Antibody mutations against the iron-sulfur cluster assembly protein CyaY

The target is CyaY from Gammaproteobacteria: MSLSNSQFHDLVDTTQINLEDIIDNSDVDIDIENSAGILTLTFENQHQLILSRQEPLKQLWLADRTGGFHFDYDSSQTAWYCAGTEQTLGQMLSDILLAHTQHNFDLSSL

The starting antibody Fv, numbered sequentially along each chain: VH: EVQLQQSGAELVRPGASVKLSCTASGFTYTSRYMHWVKQRPEQGLEWIGRIDLSDGSARYAPKFQDKATITADTSSNTAYLQLSSLTSEDTAVYYCTRGPWVGENYFAYWGQGTTLTVSS VL: DIQMTQTTSSLSASLGDRVTISCRASQDIIIDLNWYQQKPDGTVKLLIYYASNLESGVPSRFSGSGSGTDYSLTISNLEQEDIATYFCQQTYTAIKTFGGGTKLEIK

The two are predicted to dock like this:
Amino acid sequence: MSLSNSQFHDLVDTTQINLEDIIDNSDVDIDIENSAGILTLTFENQHQLILSRQEPLKQLWLADRTGGFHFDYDSSQTAWYCAGTEQTLGQMLSDILLAHTQHNFDLSSL
Amino acid sequence: EVQLQQSGAELVRPGASVKLSCTASGFTYTSRYMHWVKQRPEQGLEWIGRIDLSDGSARYAPKFQDKATITADTSSNTAYLQLSSLTSEDTAVYYCTRGPWVGENYFAYWGQGTTLTVSS
Amino acid sequence: DIQMTQTTSSLSASLGDRVTISCRASQDIIIDLNWYQQKPDGTVKLLIYYASNLESGVPSRFSGSGSGTDYSLTISNLEQEDIATYFCQQTYTAIKTFGGGTKLEIK
Repeated sequence: MSLSNSQFHDLVDTTQINLEDIIDNSDVDIDIENSAGILTLTFENQHQLILSRQEPLKQLWLADRTGGFHFDYDSSQTAWYCAGTEQTLGQMLSDILLAHTQHNFDLSSL
Repeated sequence: EVQLQQSGAELVRPGASVKLSCTASGFTYTSRYMHWVKQRPEQGLEWIGRIDLSDGSARYAPKFQDKATITADTSSNTAYLQLSSLTSEDTAVYYCTRGPWVGENYFAYWGQGTTLTVSS
Repeated sequence: DIQMTQTTSSLSASLGDRVTISCRASQDIIIDLNWYQQKPDGTVKLLIYYASNLESGVPSRFSGSGSGTDYSLTISNLEQEDIATYFCQQTYTAIKTFGGGTKLEIK
């Protein structure tokens, strides 16, 4: 099923809010900025991770300085899915956050 | 030292099967996938498929679905490529390869290749 | 499946030259394009990932560019050790595909 523009933005907004809430409820020092629908995480080493949206493609993009991952919403998994890595956003973010912070985050709700 | 060590060269007859191996060592991170790539003589690289080392599930390129079976033994960090009903078209070098990171969107590590010759 | 096309199968150049190898995808792959070098002995090595990022240990004379469907690998100041076959690869989908390769020879 293709998403309407409104459905797409609602899903992205919900995803970003849920991620912010999980990080804010942790004691882990991650700087969060949400501006114009773009969520930016800044770690203690000043590396950044950016979660942005691409409306024409109905994709959620996760990027750092080296490149990025492109997620389509998969309603059967109720999750954002990257075909190239065959992983959900939650799986990938858990591993990325573990590498940067040495903390295990449960991101299965994303 | 990160290494992917592949099994030795094989000479087999048409119609037989063969099982090639690839053992990973020296990695400081957990990678989910091991990939297999075929290269016929004087030809390009073809992706065969990959195995998810966490659950044993495999995915194949369509042309290899009835030719290849990829399995793994996670306790020994070894992946296997089995090729069935061998023909001269299966004569090739076979590489295993994997990424440096959980994302696995690029192949940073390559085995040395295993030469398979199918000859009557 | 996404086809990757390298229209030049073979290329001859002189030491010190600047060479460019092209790769085209059959559909938009955004920047999900990698470059590999295969030496004559069969050794394969990653050069570039995500179109333009240089892999650790790769000389800075290698660079990648492009987005969408059109990509290039550039080697400046060509050296003898650059004799190899160069392959592009898309990773936008679960099924990975390589270009046909461009064999580089030194005159």

All structures and binding effects described here are computed predictions, not measurements.

Step 1. What does light-chain D32→N do? This CDR-L1 aspartate hydrogen-bonds to target H70.

Result: The mutant is predicted to bind more weakly than the start, which remains the running best. Asparagine keeps the hydrogen bond, but light-chain I30 and Y92 stop resting against target H70. The histidine may prefer a charged partner.

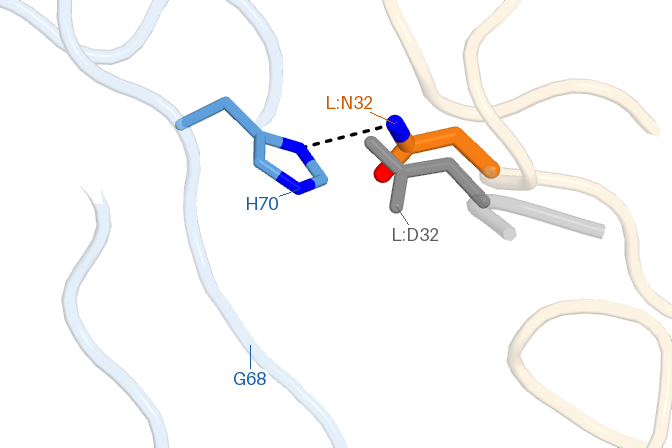
Light-chain D32→N beside target G68 and H70, with the old side chain gray, the new one orange and target residues blue. These views use one predicted model apiece and draw its polar contacts as dashes; only those that persist from model to model count as bonds in the text.

Step 2. How does heavy-chain W101→S/G103→L fare in CDR-H3? W101 lies against target I96, while G103 only grazes target T85 and Q87.

Result: The pair is predicted to be harmless but no improvement, and is set aside. Serine loses touch with the target, while leucine meets target F69 and I96. One hydrophobic contact may be compensating for another.

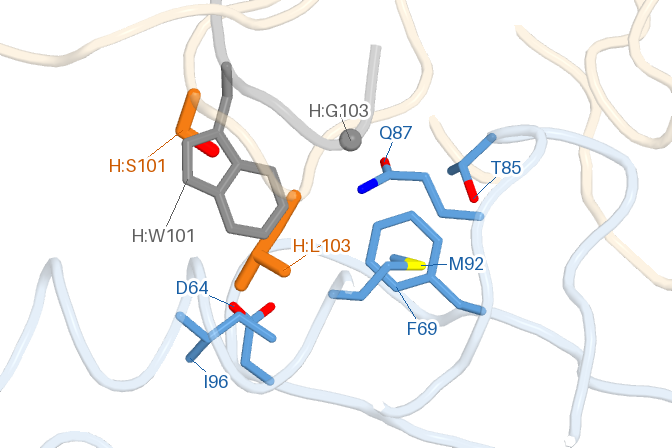
Heavy-chain W101→S/G103→L with target D64, F69, T85, Q87, M92 and I96.

Step 3. What follows from light-chain Y49→F/Y92→F? Framework residue Y49 brushes target T66. Y92, in CDR-L3, hydrogen-bonds to target Q59, leans on H70 and makes a backbone hydrogen bond with G84.

Result: The calculation disfavors the pair. F49 settles against target T66, but F92 only skims target A83 and G84. Losing the hydroxyl that reached target Q59 is a plausible cause, though neither mutation is tested alone.

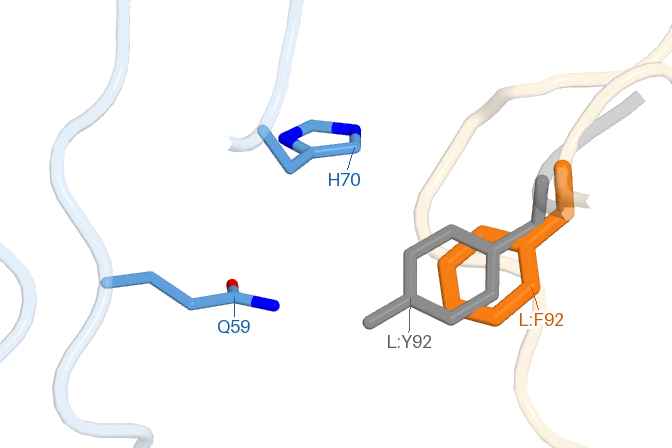
Light-chain Y92→F with target Q59 and H70.

Step 4. What about heavy-chain Y33→F? This CDR-H1 tyrosine hydrogen-bonds to the backbone of target T85 and E86.

Result: It is expected to hurt. Phenylalanine cannot make those bonds and only grazes target T85. Light-chain N53 and Y92 also lose their hydrogen bonds to target T66 and Q59, suggesting that in this background the change unsettles the wider interface.

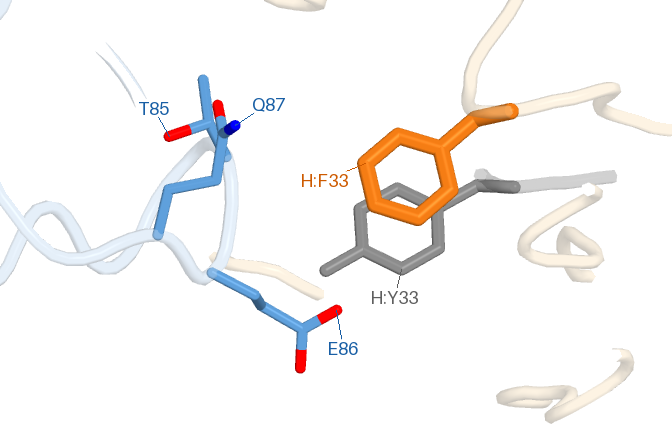
Heavy-chain Y33→F with target T85, E86 and Q87.

Step 5. What happens with heavy-chain R50→T? This CDR-H2 arginine forms a salt bridge with target E86.

Result: The mutant is predicted to bind far more weakly, and it cannot be placed reliably on the target. Threonine is short and uncharged, so the loss of a key salt bridge is the likely explanation.

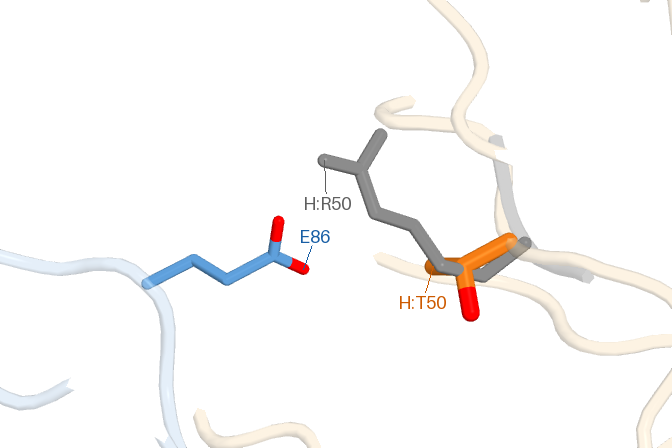
Heavy-chain R50→T near target E86, with the variant laid onto the earlier design's pose.

Step 6. How does light-chain Y49→M/T93→L compare? Y49 makes only glancing contact with target T66, as does CDR-L3 residue T93 with target A83 and G84.

Result: Predicted binding is about the same, so the start is still the running best. Methionine rests on target T66, and leucine stays peripheral. Heavy-chain Y29 reaches target A99 and heavy-chain R32 forms a salt bridge with target D95, without a net benefit.

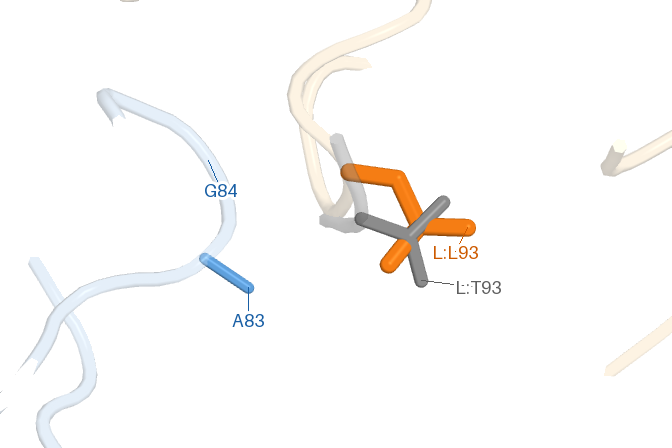
Light-chain T93→L with target A83 and G84.

Step 7. What does heavy-chain G103→R/E104→N do in CDR-H3? G103 grazes target T85 and Q87, and E104 has no lasting contact with the target.

Result: The pair outperforms the start in silico and becomes the running best. Arginine forms a salt bridge with target D64, hydrogen-bonds to T66 and lies along F69. Asparagine meets target T85, and heavy-chain W101 reaches target L98. A long cationic side chain and one less negative charge plausibly suit this acidic target, but this step cannot divide the credit.

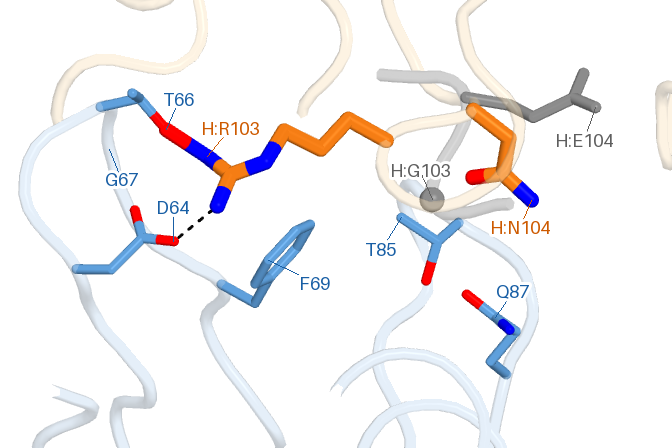
Heavy-chain G103→R/E104→N with target D64, T66, G67, F69, T85 and Q87.

Step 8. What is the effect of light-chain Y50→F/A94→P? Y50, in CDR-L2, covers target G67. A94, in CDR-L3, touches target E86 and shares a backbone hydrogen bond with A83.

Result: The pair is predicted to be harmful. Phenylalanine still covers target G67, and proline touches target A83 and E86, but the backbone bond is gone. Proline has no amide hydrogen to donate, which may explain part of the loss. Light-chain N53 also lets go of target T66.

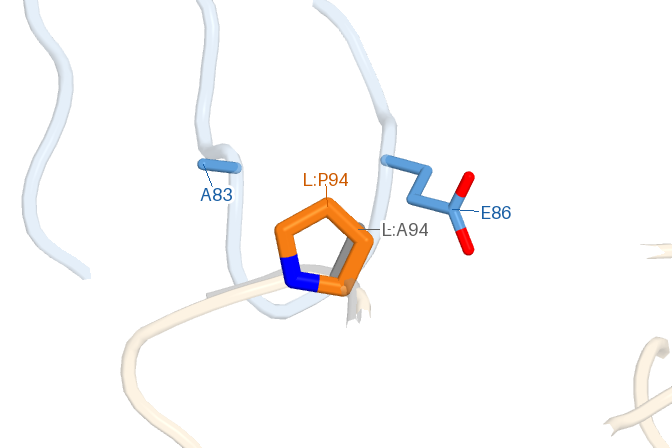
Light-chain A94→P with target A83 and E86.

Step 9. How do heavy-chain R59→P and light-chain T93→Y fare together? R59, in CDR-H2, lies against target E86 and forms a salt bridge with it. T93 skims target A83 and G84.

Result: The variant underperforms the running best by a wide margin in silico. Proline hardly reaches target E86, and tyrosine remains peripheral. The lost salt bridge is the likelier cause, although proline could also distort the backbone.

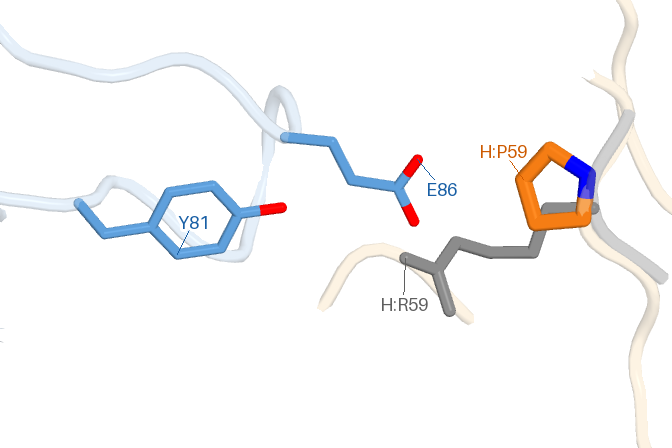
Heavy-chain R59→P with target Y81 and E86.

Step 10. What about heavy-chain N104→S with light-chain N53→E? N104 touches target T85. N53, in CDR-L2, rests on target T66 and hydrogen-bonds to its backbone.

Result: The calculation disfavors this combination. Neither new residue keeps hold of the target, and heavy-chain N105 loses target T85 too. Serine may be too short, and glutamate lacks asparagine's side-chain hydrogen-bond donor. Either could be responsible.

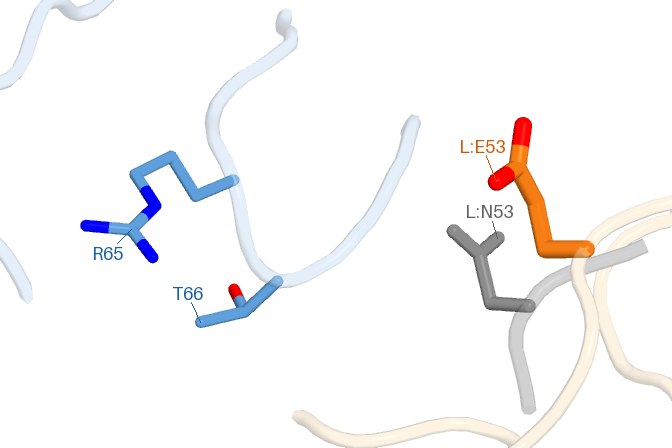
Light-chain N53→E with target R65 and T66.

Step 11. What does light-chain I31→Q do? This CDR-L1 isoleucine makes no consistent contact with the target.

Result: The mutant is predicted to bind more tightly and is carried forward as the running best. Glutamine also stays clear of the target, while light-chain Y50 gains contact with target G68. The effect may be indirect; the contacts do not clearly explain it.

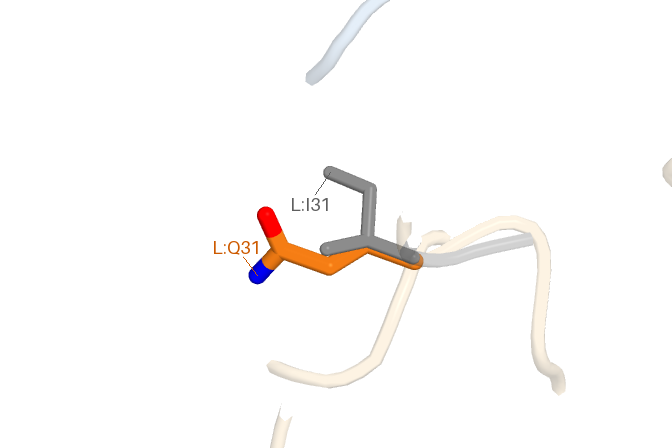
Light-chain I31→Q, with no target residue close enough to be drawn.

Step 12. What follows from heavy-chain R103→D with light-chain Y92→I? R103 engages target D64, T66 and F69, and Y92 engages target Q59, H70 and G84.

Result: The pair is expected to hurt badly. Aspartate is left without a partner, and isoleucine retains only the backbone bond to target G84. Reversing the charge that paired with target D64 and removing the tyrosine ring probably both contribute.

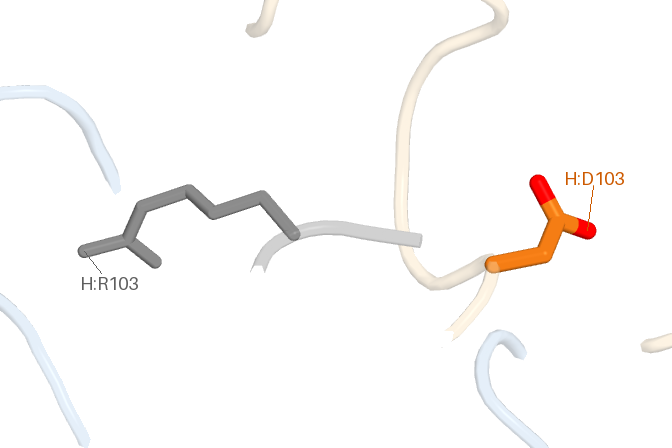
Heavy-chain R103→D, with the old binder laid onto the new pose and no target residue close enough to be drawn.

Step 13. How does heavy-chain R50→W with light-chain I30→A compare? R50 makes its salt bridge to target E86. I30, in CDR-L1, nestles against target W61 and H70, and its backbone hydrogen-bonds to H70.

Result: This variant is predicted to bind much more weakly. Tryptophan touches target E86 and hydrogen-bonds to it, but offers no charge. Alanine scarcely reaches target H70, and heavy-chain Y33 loses target E86. The outcome fits a need for positive charge at heavy-chain 50, though the lost hydrophobic contact may matter too.

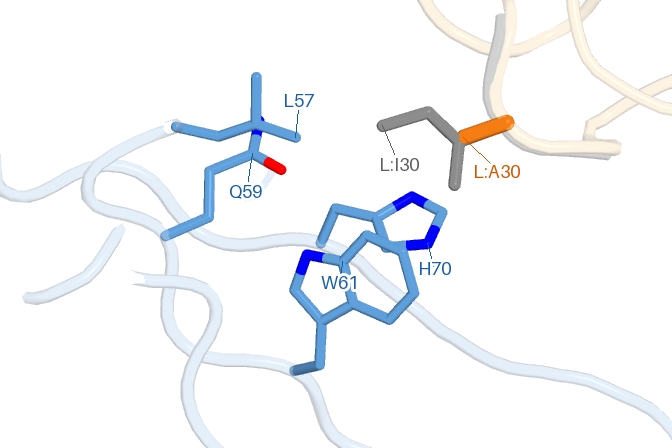
Light-chain I30→A with target L57, Q59, W61 and H70.

Step 14. What happens with heavy-chain Y33→N? In the running best, Y33 leans on target E86 and hydrogen-bonds to its backbone.

Result: The mutation is predicted to be harmless, with no gain, and is not kept. Asparagine only brushes target T85. The tyrosine's contacts seem dispensable in this background, perhaps because the altered CDR-H3 now supplies more of the grip.

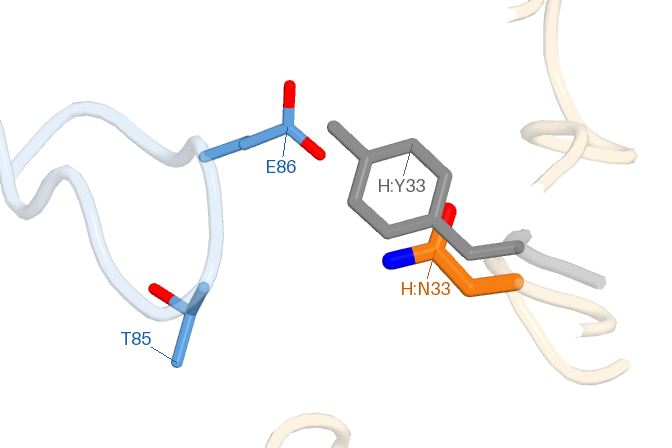
Heavy-chain Y33→N with target T85 and E86.

Step 15. What does heavy-chain Y33→F/Y106→K do? Y33 contacts target E86 as just described, while Y106, in CDR-H3, has no regular contact with the target.

Result: The calculation favors the pair, which becomes the running best. Phenylalanine stays against target E86 without the hydrogen bond, and heavy-chain N105 gains contact with target G84. Lysine does not engage the target, but might attract its acidic surface from a distance. Since Y33→F alone is disfavored in step 4, the difference could come from the lysine, the changed background or both.

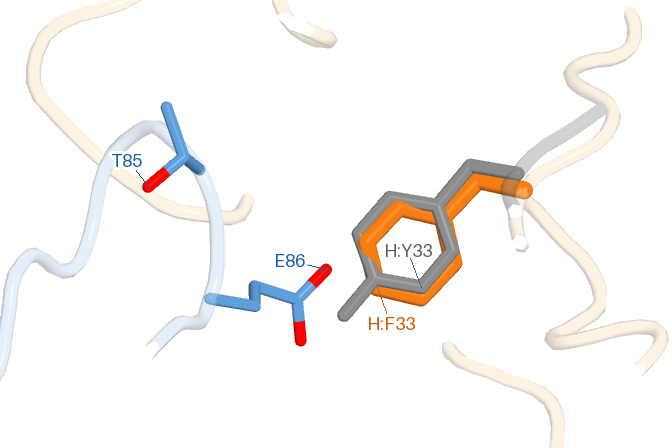
Heavy-chain Y33→F with target T85 and E86.

Step 16. What about light-chain I30→T? The isoleucine sits against target W61 and H70.

Result: It underperforms in silico. Threonine touches target H70 and hydrogen-bonds to it, but no longer reaches W61, and light-chain Y92 loses target H70. As with alanine in step 13, a smaller side chain seems to cover this aromatic patch less well.

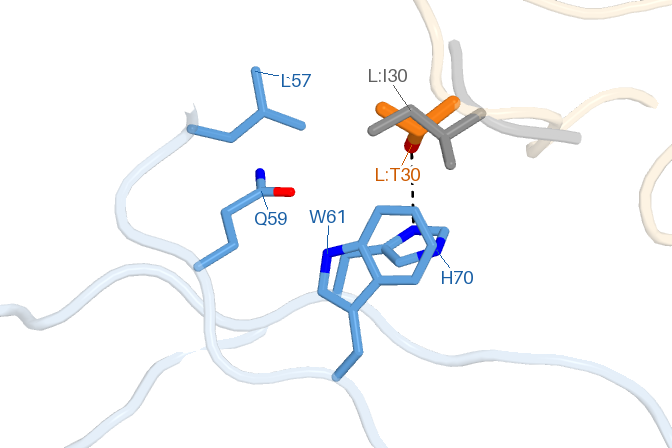
Light-chain I30→T with target L57, Q59, W61 and H70.

Step 17. How do heavy-chain W101→N and light-chain T93→G fare? W101 now lies against target D95 and A99, and T93 skims target A83 and G84.

Result: Predicted binding is essentially unchanged, and the running best stays. Asparagine only grazes target D95, and glycine remains peripheral. Heavy-chain V102 gains contact with target I96, and heavy-chain N105 hydrogen-bonds to the backbone of target G84. As in step 2, neighbors may make up for the missing tryptophan.

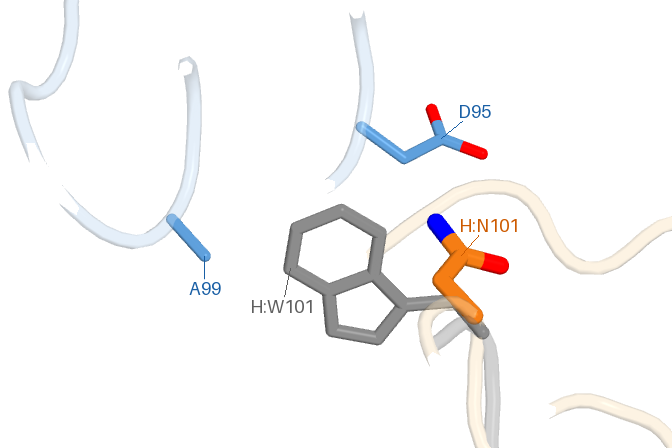
Heavy-chain W101→N with target D95 and A99.

Step 18. What is the effect of heavy-chain R103→S? In the running best, the arginine hydrogen-bonds to the backbone of target T66 and G68 and lies along F69.

Result: The mutation is predicted to be harmful. Serine makes none of these contacts, and heavy-chain N105 loses target G84. This single mutation shows that the arginine contributes in its own right, probably through its reach and its hydrogen-bond donors.

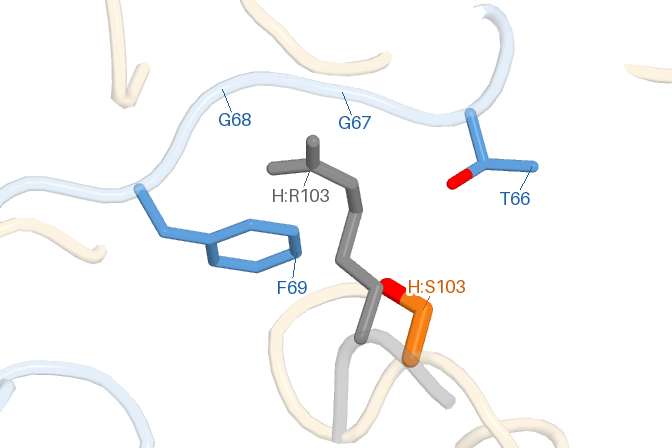
Heavy-chain R103→S with target T66, G67, G68 and F69.

The best design overall comes from step 15 and is predicted to bind far more tightly than the start, with a confidently modelled interface. It carries heavy-chain Y33→F/G103→R/E104→N/Y106→K and light-chain I31→Q.

Its sequence is: VH: EVQLQQSGAELVRPGASVKLSCTASGFTYTSRFMHWVKQRPEQGLEWIGRIDLSDGSARYAPKFQDKATITADTSSNTAYLQLSSLTSEDTAVYYCTRGPWVRNNKFAYWGQGTTLTVSS VL: DIQMTQTTSSLSASLGDRVTISCRASQDIIQDLNWYQQKPDGTVKLLIYYASNLESGVPSRFSGSGSGTDYSLTISNLEQEDIATYFCQQTYTAIKTFGGGTKLEIK

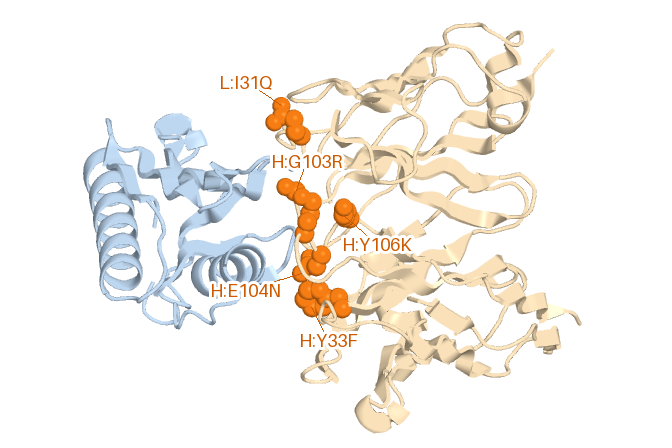
The final complex, with the target pale blue, the binder pale orange and the side chains that differ from the start as orange spheres.

The predictions favor a binder that meets target E86 with arginines at heavy-chain 50 and 59, and reaches the target's T66–F69 stretch with another at heavy-chain 103. Around target Q59, W61 and H70, they favor hydrophobic isoleucine at light-chain 30, aspartate at 32 and tyrosine at 92. Asparagines at heavy-chain 104 and light-chain 53 appear to suit target T85 and T66, and light-chain 94 seems best left able to bond to the target's backbone. The evidence for heavy-chain 59 and 104 and light-chain 53, 92 and 94 comes only from paired mutations.

Heavy-chain 101 and light-chain 93 look more tolerant, while heavy-chain 33 depends on its context. The favored design also has glutamine at light-chain 31 and lysine at heavy-chain 106, both outside the direct contacts. The calculations argue against removing or reversing the key positive charges, shrinking the side chain that covers target W61, and placing proline at heavy-chain 59 or light-chain 94.